Student: The target is a bacterial alpha-L-rhamnosidase, possibly a single domain of it, and the binder is a 63-residue minibinder.

Target: MKVSQLRCEYLDNPLGIDEREPRLSWIVTSEARGQRQTAYQIRVASDIDKLLSGKADLWDSGKVASDETVNVVYQGKPLVSRQRCFWQVRVWDKNSNVSKWSSSARWSMGLLNKEDWQSE

Starting design: SFLMKIVKKLKKIASKKELKEVKKELIKIGAVLSPIVFKNPGVPEEIEFFGIDVGRAIRYLNV

Predicted structure:
Amino acid sequence: MKVSQLRCEYLDNPLGIDEREPRLSWIVTSEARGQRQTAYQIRVASDIDKLLSGKADLWDSGKVASDETVNVVYQGKPLVSRQRCFWQVRVWDKNSNVSKWSSSARWSMGLLNKEDWQSE
Amino acid sequence: SFLMKIVKKLKKIASKKELKEVKKELIKIGAVLSPIVFKNPGVPEEIEFFGIDVGRAIRYLNV
Repeated sequence: MKVSQLRCEYLDNPLGIDEREPRLSWIVTSEARGQRQTAYQIRVASDIDKLLSGKADLWDSGKVASDETVNVVYQGKPLVSRQRCFWQVRVWDKNSNVSKWSSSARWSMGLLNKEDWQSE
Repeated sequence: SFLMKIVKKLKKIASKKELKEVKKELIKIGAVLSPIVFKNPGVPEEIEFFGIDVGRAIRYLNV
């Protein structure tokens, strides 16, 4: 199975997300008929190098038993204004085989508090 | 911000179809800005904040 089209608030690599717990989504494809996602794992890091080395300093969901690929709410460290987030996901199939990690995706947080707007 | 002032005014006077077109163009702008901002940690704040404003505008145009 392959994981692709990672989106944050249904946008590709967006800037300025103002939702403190943004919704994540992805698409799963398989050559085999009847295959489906049975679990996922999400990793989110503040830096691309941390993400690619497996250091998910913002969020590591662990293996979550679920067939959901949409409306997966961020549940990691509270995000701050201007936080840069890099993320990837992998999934398990019906036979408990795990996919490769997806390509990395990203989003950034906007200005979450009125105080932050003074610098505009 | 100036962009948010504009989109707030547009939402009051423009049709839903026109707002969808504005949102579509803002998404294109955001798609160009995103890799520039992420590849350049020292990007000037004006550019970063414009990117933030584009993102806010896209979400505000809830069409």

Where does the binder sit?

Tutor: Against the target's loop residues from E9 to E19, strand residues including R82, R84, F86 and W107, and W117 near the chain's end. Nothing here has been made or assayed, so all structures and outcomes are computed.

Student: What does E45D+G51M do? In the binder's third helix, E45 forms a salt bridge with target R82, and G51 grazes target L15.

Tutor: Predicted affinity falls, with no reliable pose. Aspartate shortens the acid's reach and methionine adds bulk, but this candidate cannot separate their effects.

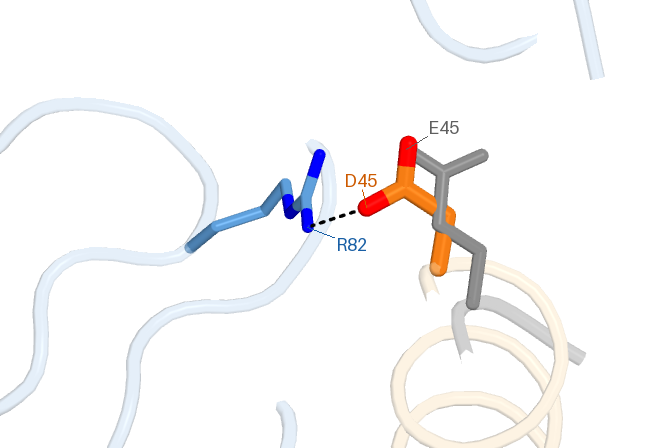
E45D near target R82, with the old side chain gray, the new one orange and target residues blue. Each close-up shows one of several predicted models, with close polar atoms joined by dashes; the text counts only contacts that most of the models share.

Student: And F38R+E48A? Binder F38, in the second helix, nestles among target L15, R84, F86, R106, W107 and S108, while binder E48 pairs with R82.

Tutor: This is expected to be a much weaker binder, and its placement is uncertain. It may suffer both from putting a positive charge near target arginines and from removing a salt bridge.

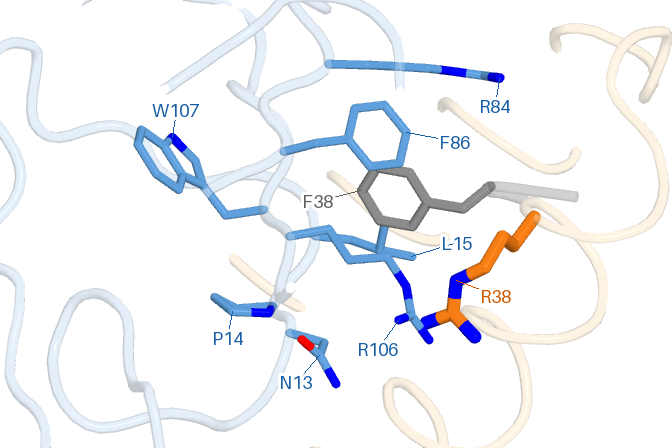
F38R overlaid on the earlier pose, near target L15, R84, F86 and W107.

Student: What about F38R+G55D? Binder G55, in the third helix, only brushes target L15 and G16.

Tutor: Again predicted affinity falls sharply, without a dependable pose. F38R is the shared suspect, though an acid beside the target's leucine could also be costly.

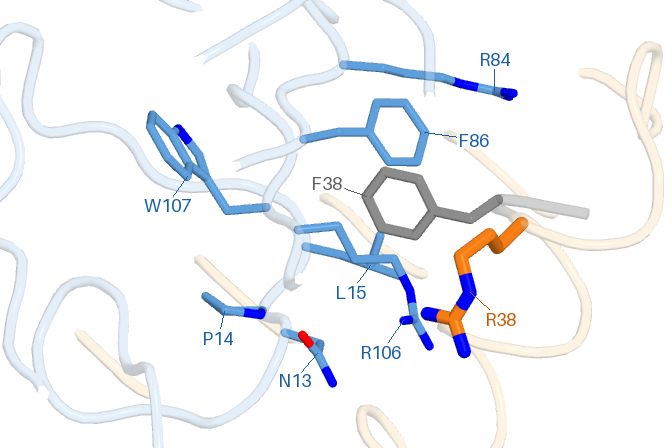
F38R overlaid on the earlier pose, beside target L15, F86, R106 and W107.

Student: Binder S34, in the second helix, hydrogen-bonds to the backbone of target N13. How does S34Y fare?

Tutor: It is computed to be strongly unfavorable, and no clear pose emerges. Tyrosine's hydroxyl sits much farther out, so it probably cannot replace serine's close bond.

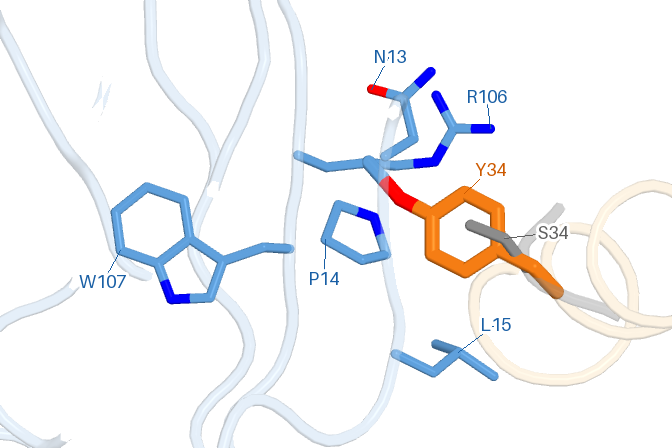
S34Y near target N13, P14 and L15.

Student: What of F38N+P41A? Binder F38 fills its pocket, and P41, in a binder loop, lightly touches target R84.

Tutor: Predicted affinity drops steeply, leaving the pose unresolved. Every candidate replacing F38 does badly, suggesting that the pocket suits a large nonpolar ring, although each carries a second change.

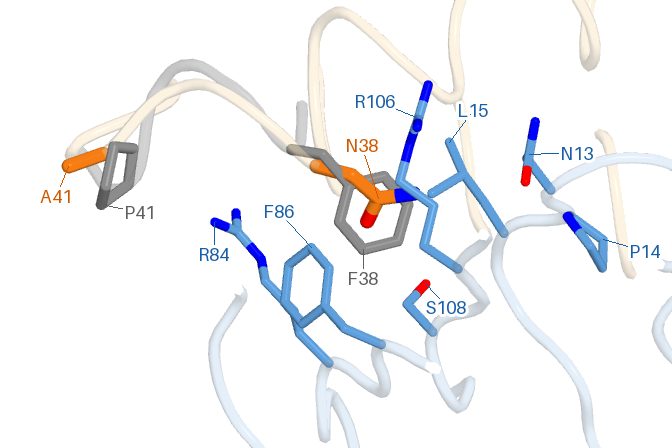
F38N+P41A near target L15, R84 and F86.

Student: Binder D53, in the third helix, lies near the like charge of target E120. Does D53E matter?

Tutor: Predicted affinity is about level, so the change is dropped. E53 has no lasting target contact. Binder R56 gains a salt bridge with target D18 while binder I52 loses target L111, and these shifts may cancel.

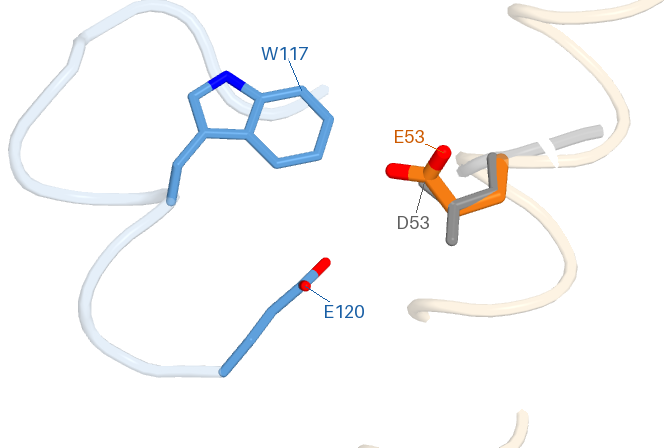
D53E near target W117 and E120.

Student: And E21K+G55F? Binder E21, in the second helix, makes no regular target contact, and G55 skims target L15 and G16.

Tutor: This is expected to be a much stronger binder and becomes the best design so far. F55 rests against target P14 and L15, plausibly covering nonpolar surface that glycine leaves open. K21 stays off the interface, but its share is not isolated.

Other contacts shift too. Binder I52 trades target G110 and L111 for L15, and binder I27 leaves target L11. Binder E45 now also leans on target R82, and binder R56 pairs with target D18.

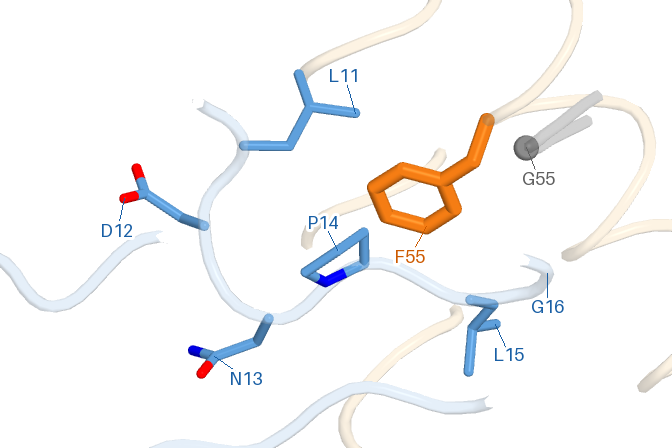
G55F beside target P14, L15 and G16.

Student: With binder I27, in the second helix, now lacking steady target contact, what does I27K do?

Tutor: Predicted affinity falls a long way, and the pose becomes unreliable. Interface contacts don't explain this. Isoleucine may help hold the binder's own helices together.

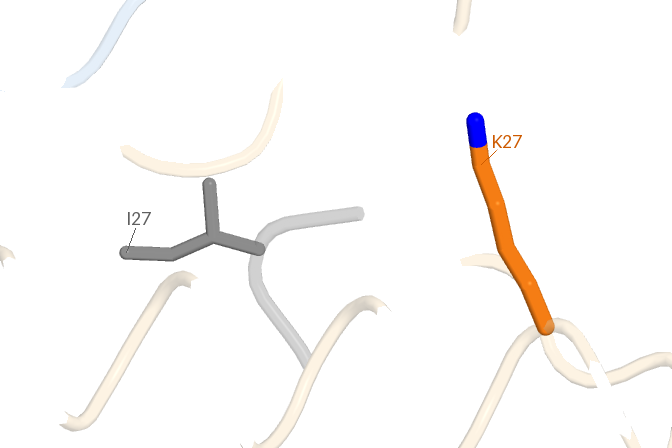
I27K overlaid on the earlier pose, with no target residue close enough to draw.

Student: How about I13T+F50L? Binder I13 and F50, in the first and third helices, both lack steady target contact.

Tutor: Predicted affinity rises, and both changes join the best design so far. Neither new residue engages the target, so the contacts offer no reason, nor can either change take the credit alone.

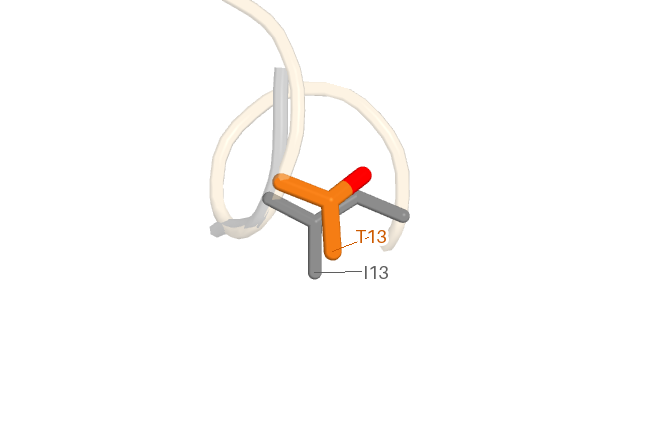
I13T, with no target residue close enough to draw.

Student: And N40Q+R59F? Binder loop residue N40 grazes target R84. Binder R59, in the third helix, currently lies against target L11 and pairs with E19.

Tutor: The pair is computed to be strongly unfavorable, with no trustworthy pose. Phenylalanine cannot form a salt bridge with this acidic loop, a likely cost, though N40Q may contribute.

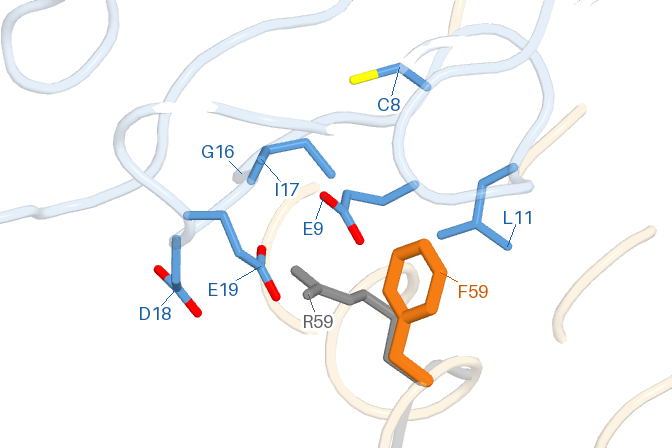
R59F overlaid on the earlier pose, near target E9, L11, D18 and E19.

Student: Binder F55 sits against target P14 and L15. What happens with F55H?

Tutor: It is expected to be a far weaker binder. H55 touches target L15 and G16 but misses P14, and binder I52 loses L15. A smaller, more polar ring apparently covers this patch poorly.

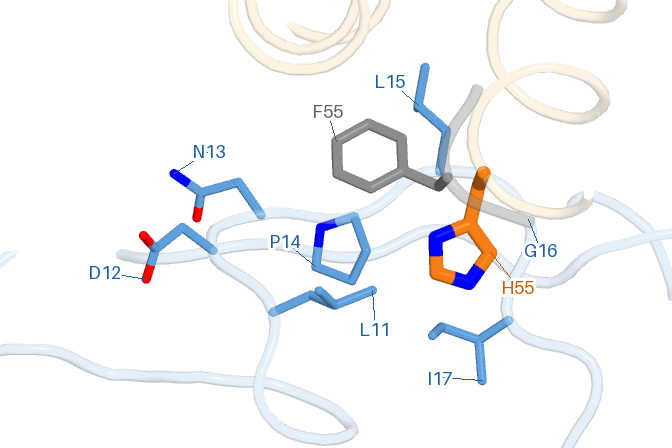
F55H near target P14, L15 and G16.

Student: What about S34V+G51L? Binder S34 bonds to the target's N13 backbone, and G51 just reaches target L15.

Tutor: Predicted affinity falls heavily, and no pose is convincing. Valine has no hydroxyl for that bond, and leucine may crowd the space beside L15. Either could be responsible.

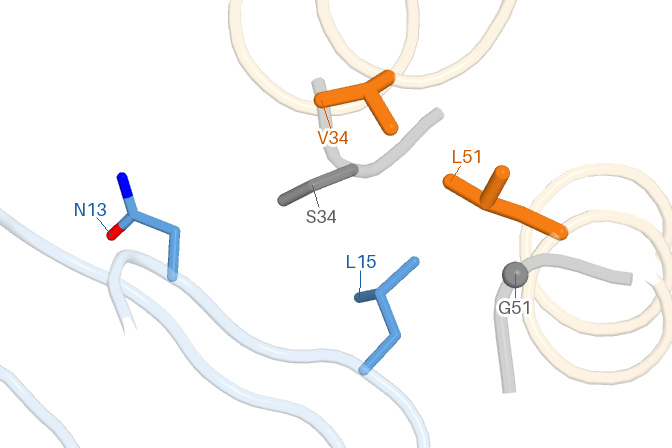
S34V+G51L near target N13 and L15.

Student: Binder I27 still has no regular target contact. How does I27K fare now that T13 and L50 are present?

Tutor: Predicted affinity falls, though less severely than before. K27 grazes target L11, and binder D53 comes near the like charge of target E120. Lysine does poorly in both backgrounds, consistent with a structural role for isoleucine.

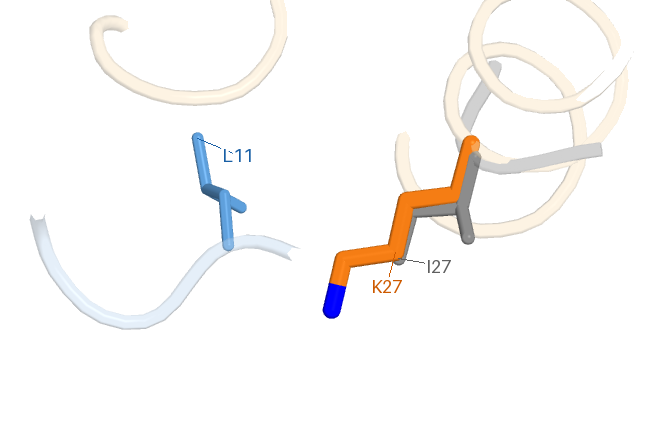
I27K near target L11.

Student: And P35D? Binder P35, in the second helix, has no steady contact with the target.

Tutor: It is computed to be favorable and enters the best design so far. D35 makes no lasting contact either, but neighboring binder S34 now also rests on target L15. Replacing a rigid proline may let the helix settle closer.

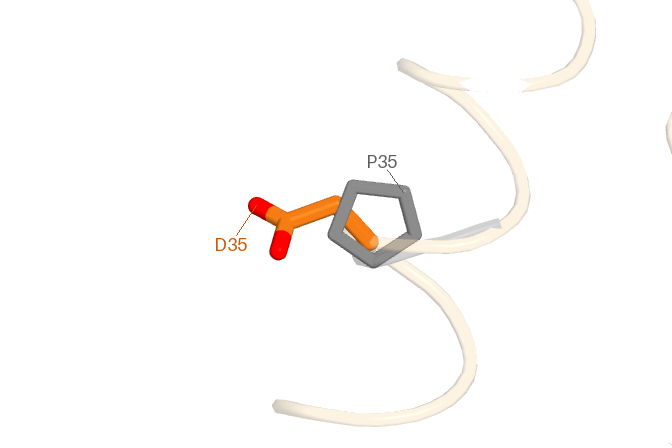
P35D, with no target residue close enough to draw.

Student: What does F55W do, where binder F55 covers target P14 and L15?

Tutor: Predicted affinity is essentially unchanged, so F55 stays. W55 keeps those contacts and adds target L11, and binder R59 is no longer near the like charge of target R23. However, binder S34 loses L15, so the gains may be offset.

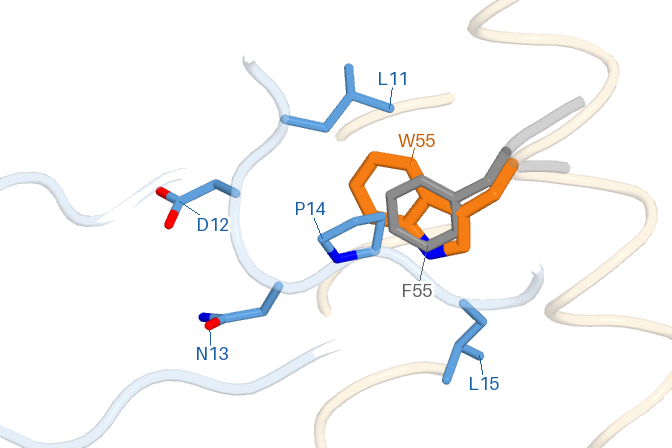
F55W beside target L11, P14 and L15.

Student: And E45D alone? Binder E45 both leans on target R82 and forms a salt bridge with it.

Tutor: The change is computed to be about neutral and is not kept. D45 retains the salt bridge without the packing, so the charge seems to matter more than the length. This casts suspicion on G51M in the earlier pair, although the background differs.

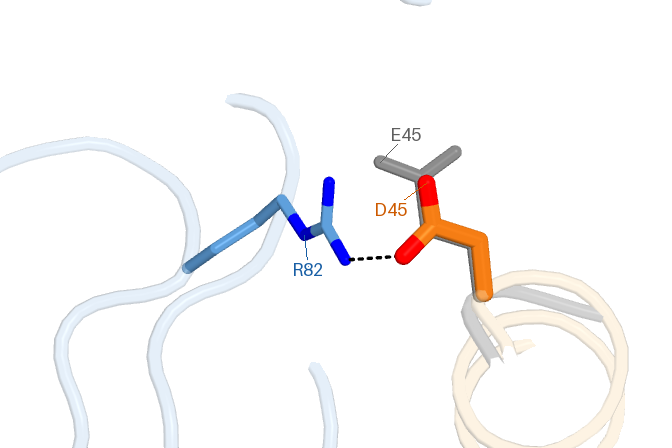
E45D beside target R82.

Student: Which design comes out best overall?

Tutor: The one carrying I13T+E21K+P35D+F50L+G55F. It is expected to be a much stronger binder than the start, and its interface is modelled with confidence.

Final design: SFLMKIVKKLKKTASKKELKKVKKELIKIGAVLSDIVFKNPGVPEEIEFLGIDVFRAIRYLNV

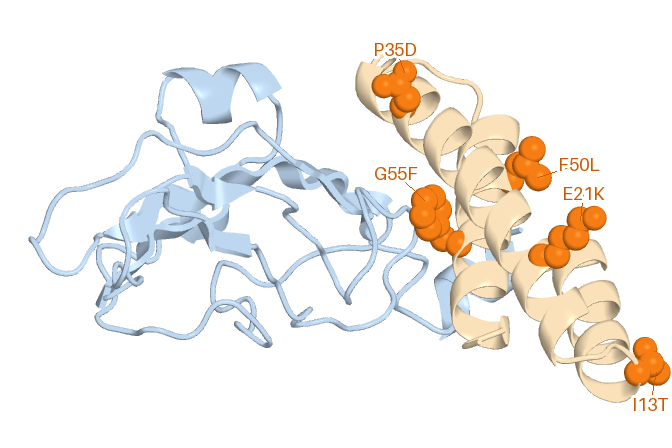
The final complex, with the target pale blue, the binder pale orange and side chains that differ from the start as orange spheres.

Student: So what does this target want from a binder?

Tutor: The predictions favor nonpolar cover around target L15: phenylalanine at binder position 38, reaching toward target F86 and W107, and phenylalanine or tryptophan at 55, over target P14. Binder V37 and I52 flank L15, and a small serine at 34 bonds to the target's N13 backbone.

Around this core, the favored design places acids at 45 and 48 against target R82, and arginines at 56 and 59 against target D18, E9 and E19. Away from the interface, the predictions prefer aspartate to proline at 35.

They argue against histidine at 55, tyrosine at 34 and lysine at 27. Polar residues at 38, bulk at 51 and loss of the arginine at 59 also look risky, though that evidence comes only from paired changes.